Mutating a minibinder against ribosomal protein bS20

The target is small ribosomal subunit protein bS20 from Chloroflexota.

Target sequence: MPNTKKNPSALKVERRDARKAIYRGIVRSSTRTEIKKVRSLIAAGKLTEAEEALRPALSALDKAAEKGVIHKNNAARRKSRLVAALSKAKELS

Starting binder sequence: SEEEEEEIEDLAEKLLDAVQDGDIELARSYLEQLKKYPEARKPIKQEIEDVEWIAEKHAKDGDKKELAKQALELVKEMEKVEKELAQ

Predicted complex (target, then binder):
Amino acid sequence: MPNTKKNPSALKVERRDARKAIYRGIVRSSTRTEIKKVRSLIAAGKLTEAEEALRPALSALDKAAEKGVIHKNNAARRKSRLVAALSKAKELS
Amino acid sequence: SEEEEEEIEDLAEKLLDAVQDGDIELARSYLEQLKKYPEARKPIKQEIEDVEWIAEKHAKDGDKKELAKQALELVKEMEKVEKELAQ
């Protein structure tokens, strides 16, 4: 496919969009890491450590919503599920 | 099963990521995978609001009106899948 040279305004928009996509990816990846940490600790039966990891995970979800990376209702649902998962694990232990 | 629940949550998250990044065909492929799980009904229904929100964001970003239209078409597909899983 031949390459077409773009005008300066189109290049500026492309670079802005690329930066936004990278930023969203970083926020999503960081949030996923915090959530997986909690879930991994639950699966390993390390419930005290899971409880300590919960707070940063809940904060990451709140921050992702504040930054417009995820919908606030999505953040609320994921927070609720994570809290419930830990509570269930503590009840069964 | 808990393994199925985690797979459903993972697919649902990937669907939203794909829509956010403008890859609606990839989002459709995740929706097709979600169809295989009756328990995906609730996550799919809940994510309709999320996809609509993303579509609105695309519409406001002047060069992404076509992506917004495609995301809204995906909403209709998600509604159909949710209804099929309800039966």

All structures and binding outcomes here are computed predictions, not measurements.

The first design carries Q46E, in helix 3 of the binder. Its predicted affinity, set against the starting binder, comes out ahead. Q46 already rests against target R77, and glutamate keeps that contact while adding a salt bridge. Gaining a complementary charge with little change in shape probably outweighs the loss of binder E49's contacts with target H71. This design becomes the incumbent, the best so far and the base for further mutations.

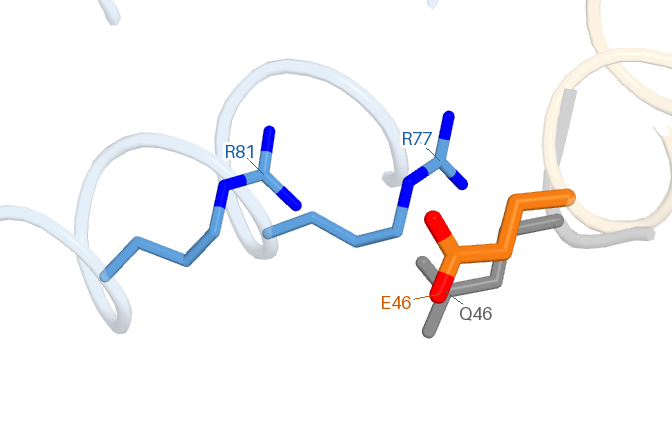
Q46E is shown near target R77 and R81, with the old side chain in gray, the new one in orange and target residues in blue. Each close-up shows one of several predicted models, with close polar atoms joined by dashes; some don't hold up in repeat predictions, and the text doesn't count them.

With E9H, in helix 1, the model suggests the binder may well hold the target less avidly. E9 has no stable partner in the incumbent, and histidine settles against target R81. Farther along the helix, however, binder D17 stops packing against target R28, and binder Q20 loses its hold on target R24. Those losses, or the removal of an acid near several arginines, may explain the setback. E9 stays.

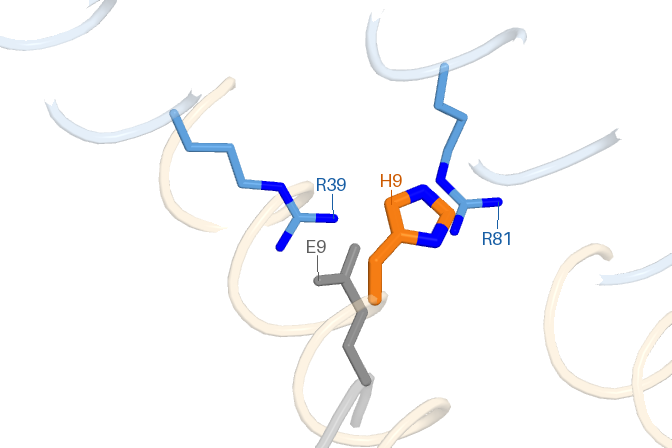
E9H is shown with target R39 and R81.

Computationally, the binder carrying K14D, also in helix 1, compares unfavorably with the incumbent. The lysine makes no lasting contact, whereas aspartate forms a salt bridge with target R32. In exchange, binder Q20 and D21 lose polar contacts with target R24, and binder K64 loses its bridge to target D17. The new ion pair apparently does not repay what is lost elsewhere, and the design is set aside.

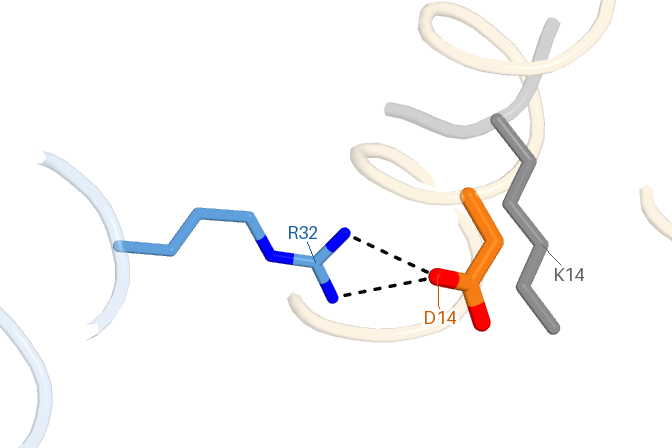
K14D is shown beside target R32.

The predicted affinity of the helix 1 variant E13H falls far behind the incumbent's. Glutamate bridges to target R32, while histidine lies against target R78 and hydrogen bonds to it. Binder Q20's backbone hydrogen bond with target R24 also goes. Histidine is mostly neutral, so it is probably a poor substitute for an acid between arginines. E13 is retained.

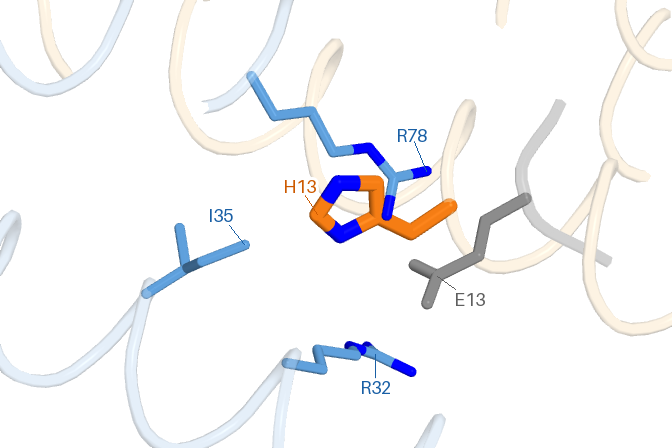
E13H is shown among target R32, I35 and R78.

With Q20F, in helix 1, the binder is expected to bind about as before. Phenylalanine preserves the packing and backbone hydrogen bond with target R24 and also reaches target V69, while binder K57 loses its hydrogen bond to the backbone of target G68. The gains and losses may roughly cancel, and the incumbent stands.

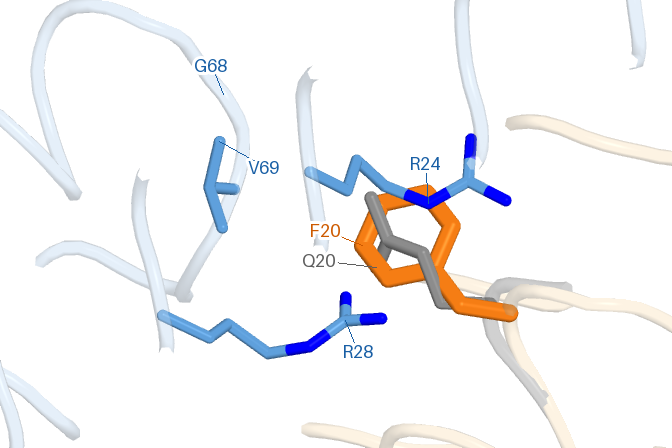
Q20F is shown with target R24, R28, G68 and V69.

In the calculations, the binder carrying E46L compares very unfavorably with the incumbent. Leucine cannot form the salt bridge that E46 makes with target R77, and the model finds no reliable placement for the binder, so there are no new contacts to read. Since the neutral starting glutamine does support a complex, the loss of polarity may matter as well as the loss of charge.

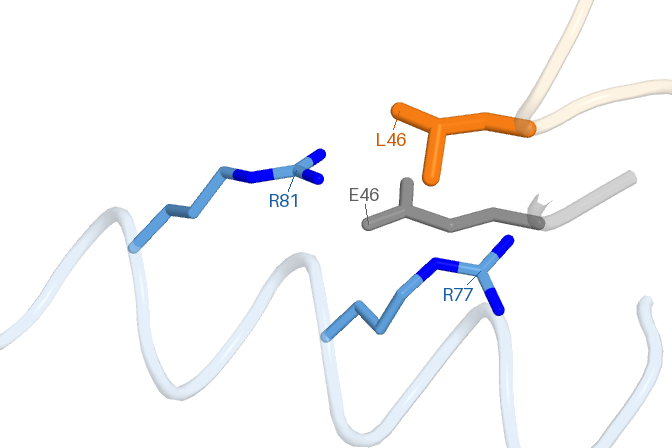
E46L is shown with target R77 and R81.

Set against the incumbent, the modelled affinity of E46K comes out far behind. Lysine still touches target R77, but the salt bridge is gone and the binder shifts, breaking the bridges from binder E13 and D17 to target R32 and R28. Repulsion between like charges is a plausible cause. Of glutamine, glutamate, leucine and lysine, the acid fares best here, and it stays.

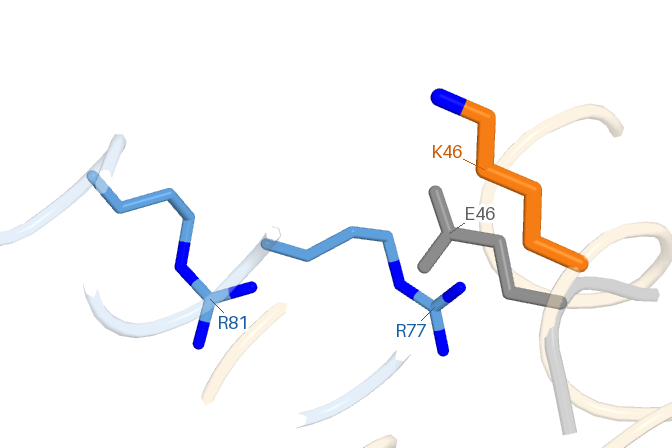
E46K is shown with target R77 and R81.

With D17Y/D21R/K57L, spanning helices 1 and 3, the prediction is for much less avid binding. In the incumbent, binder D17 pairs with target R28, binder D21 pairs with target R24 and R28, and binder K57 hydrogen bonds to the backbone of target G68. The variant yields no trustworthy bound structure. Removing acids and adding an arginine opposite this basic patch is a likely problem, but no single mutation can be blamed. None is kept.

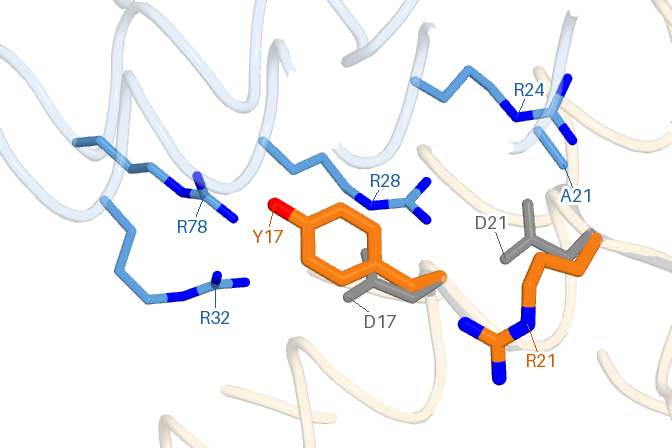
D17Y and D21R are shown near target R24, R28 and R32, with the variant laid onto the earlier design's pose.

Computationally, the binder carrying W53Y, in helix 3, fares far worse than the incumbent. Tryptophan lies across the target loop formed by G68, V69, I70 and H71, whereas the tyrosine variant cannot be placed with confidence. The smaller ring presumably covers this loop less well, so even a swap between aromatics can be costly. W53 remains.

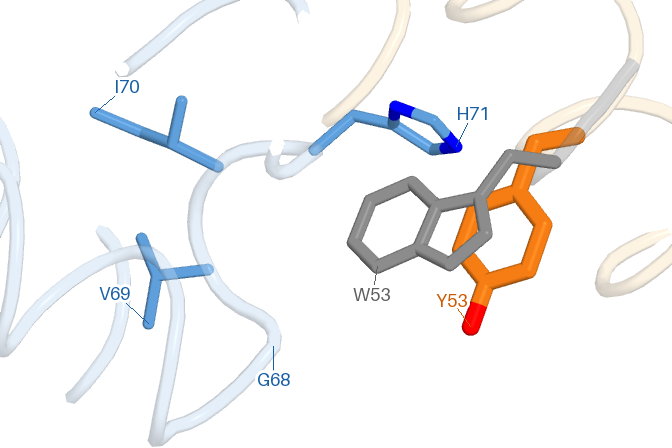
W53Y is shown with target G68, V69, I70 and H71.

The predicted affinity of the E13S variant comes out behind the incumbent's. Serine still reaches target R32, but a hydrogen bond replaces the salt bridge, and binder Q20 and D21 lose polar contacts with target R24. The penalty is smaller than with histidine, perhaps because serine keeps the original partner, yet both results point to a preference for negative charge. The mutation is dropped.

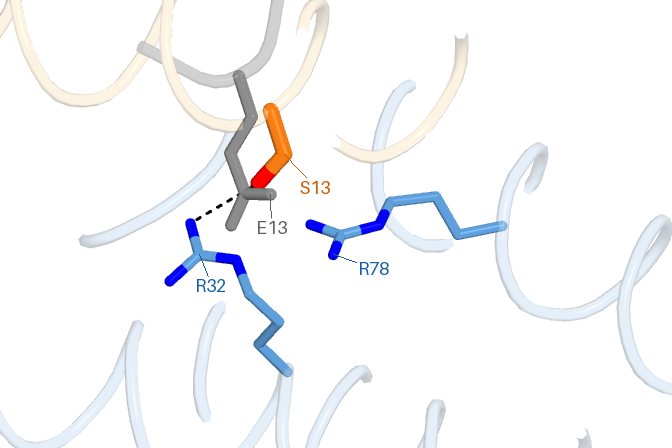
E13S is shown with target R32 and R78.

With E2R/E6D/K14D, all in helix 1, the model suggests the binder may well bind more avidly. None of the old side chains has a stable target partner. Now binder D6 packs and forms a salt bridge with target R39, binder D14 bridges to target R32, and binder R2 only grazes target I42 and A43. Binder D10 also engages target R32 and R39, while binder E13 trades its bridge to R32 for packing against target R78. Some polar contacts with target R24 are lost.

K14D alone is unfavorable, so the gain seems to need at least one of its companions, though their shares cannot be separated. All three join Q46E in the new incumbent.

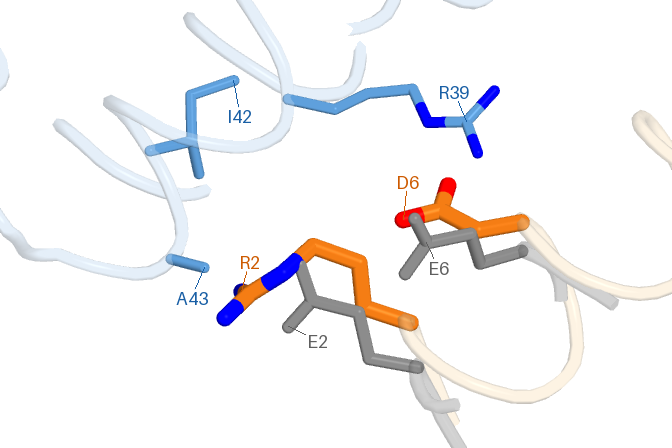
E6D and E2R are shown near target R39, I42 and A43, with the old binder laid onto the new pose.

On this background, the binder carrying E9H is computed to compare very unfavorably with the incumbent. Here E9 packs against target R81 and forms a salt bridge with it. Histidine keeps the packing but offers only a hydrogen bond, and binder D10 loses its backbone hydrogen bond with target R32. The cost is larger than before, plausibly because the glutamate now has a steady ion pair to lose. E9 stays.

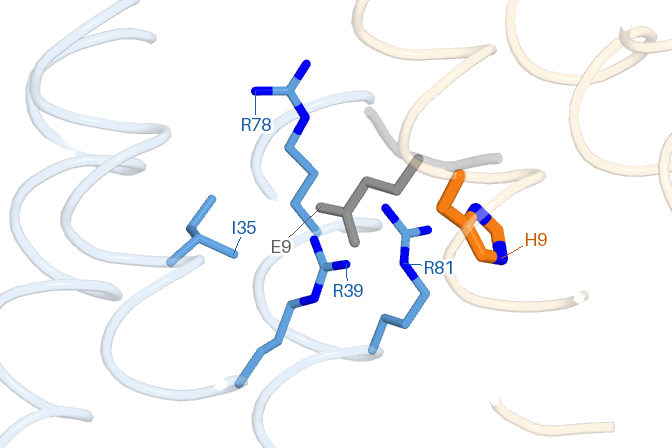
E9H is shown among target I35, R39, R78 and R81.

The modelled affinity of E9H/E13H/Q20F trails far behind the incumbent's. The histidines still touch target R81 and R78, respectively, but both salt bridges vanish, as does binder E13's hydrogen bond to target N74. Binder position 20 trades packing against target R28 and a hydrogen bond to the backbone of target V69 for packing against target R24 and V69. The single mutations make the histidines the likelier cause, and the design is discarded.

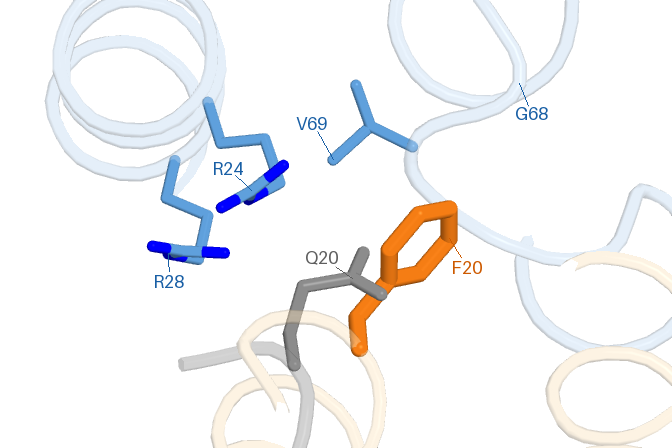
The Q20F mutation of this design is shown with target R24, R28, G68 and V69.

With E47S, in helix 3, the binder is predicted to hold the target more avidly. E47 only brushes target R77, and serine makes no lasting contact, so the contacts do not explain the gain. E47S is carried forward into the new incumbent.

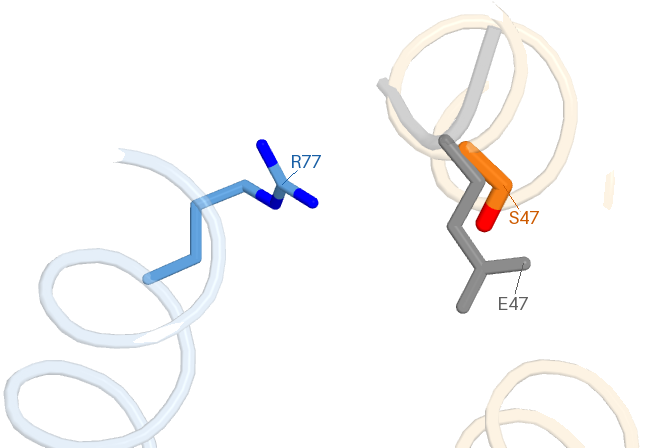
E47S is shown with target R77.

Computationally, adding Q20F gives binding comparable to this incumbent's. Glutamine and phenylalanine both lie against target R24 and R28. Together with the earlier tie, this suggests that either side chain supplies adequate packing and that the amide is dispensable. Q20 is kept.

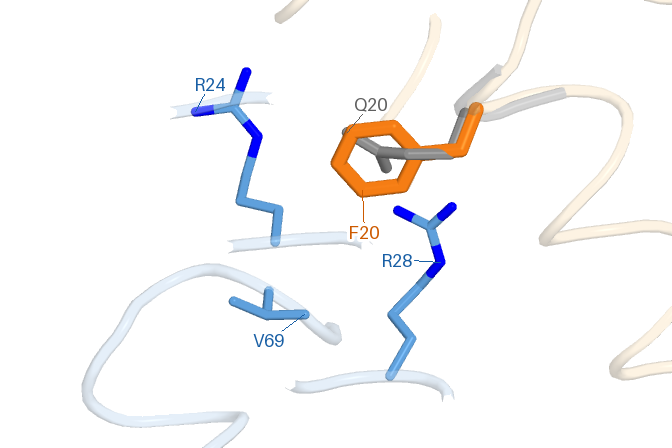
Q20F is shown with target R24, R28 and V69.

The predicted affinity of E13H, set against the current incumbent, comes out far behind. E13 now forms a salt bridge with target R78 and a hydrogen bond with target N74. Histidine packs and hydrogen bonds with R78 but loses both of those links, and binder D10, Q20 and E49 also give up contacts. The acid appears to matter whether it faces target R32 or R78, and it is retained.

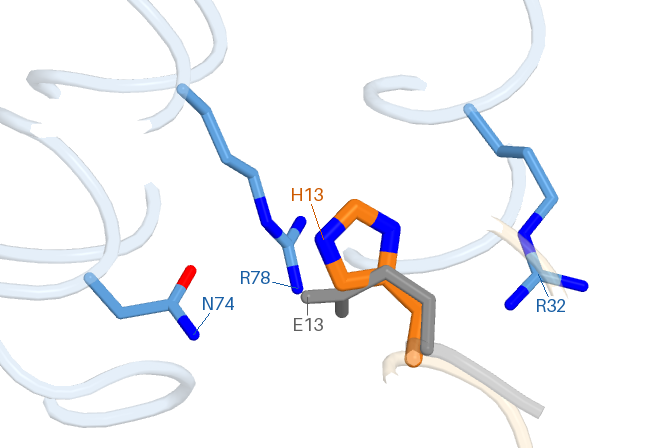
E13H is shown with target R32, N74 and R78.

With Q33E, in helix 2, the model suggests the binder may well bind much as before. Neither side chain has a steady contact with the target, and a new salt bridge between binder E49 and target R77 brings no evident benefit. Extra negative charge seems to do little at this site away from the interface, and the incumbent is unchanged.

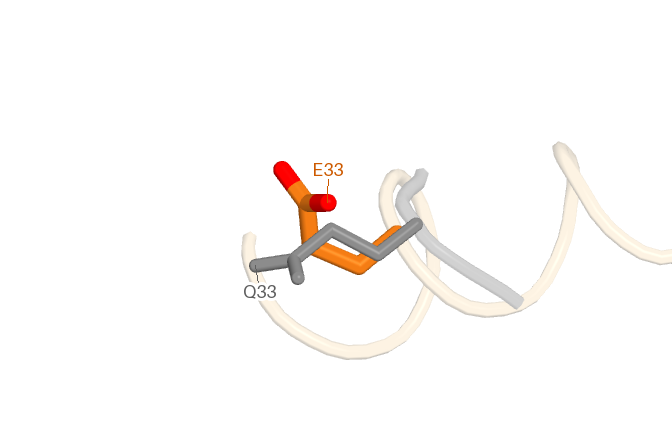
Q33E is shown, with no target residue close enough to be drawn.

The best design overall is E2R/E6D/K14D/Q46E/E47S. It is predicted to bind far better than the starting binder, and its interface is modelled with confidence.

Final binder sequence: SREEEDEIEDLAEDLLDAVQDGDIELARSYLEQLKKYPEARKPIKESIEDVEWIAEKHAKDGDKKELAKQALELVKEMEKVEKELAQ

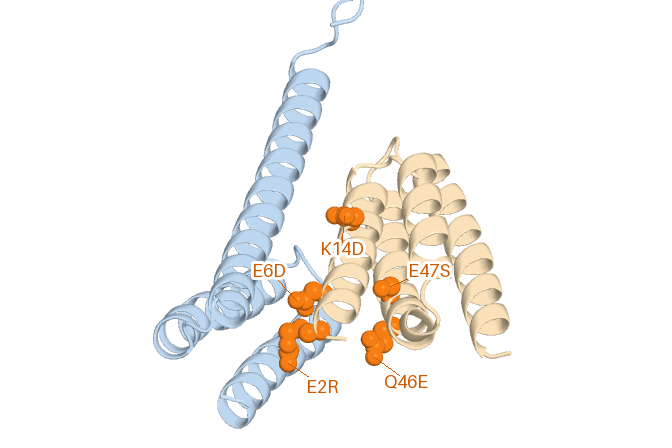
The whole final complex is shown with the target in pale blue, the binder in pale orange and the side chains that differ from the start as orange spheres.

For this target, the predictions favor acids placed directly opposite its arginines. On binder helix 1, E5, D6, E9 and D10 meet the cluster of target R39, R78 and R81, binder E13 engages target R78 and N74, and binder D14, D17 and D21 cover target R32 and R28. The evidence is clearest for glutamate at positions 9 and 13, while D14 is favored only as part of E2R/E6D/K14D. On binder helix 3, the predictions favor glutamate at 46 against target R77 and the broad ring of W53 over the target loop from G68 to H71. Binder E49 and D50 add polar contacts with target H71, N73, N74 and R77, though neither is tested by mutation.

Binder position 20 accepts glutamine or phenylalanine, and serine is preferred to glutamate at 47 for no visible reason. The predictions argue against histidine at 9 or 13, serine at 13, a nonpolar or positive side chain at 46, a smaller ring at 53, and the combination D17Y/D21R/K57L. They also favor judging each new salt bridge by what happens to the rest of the interface.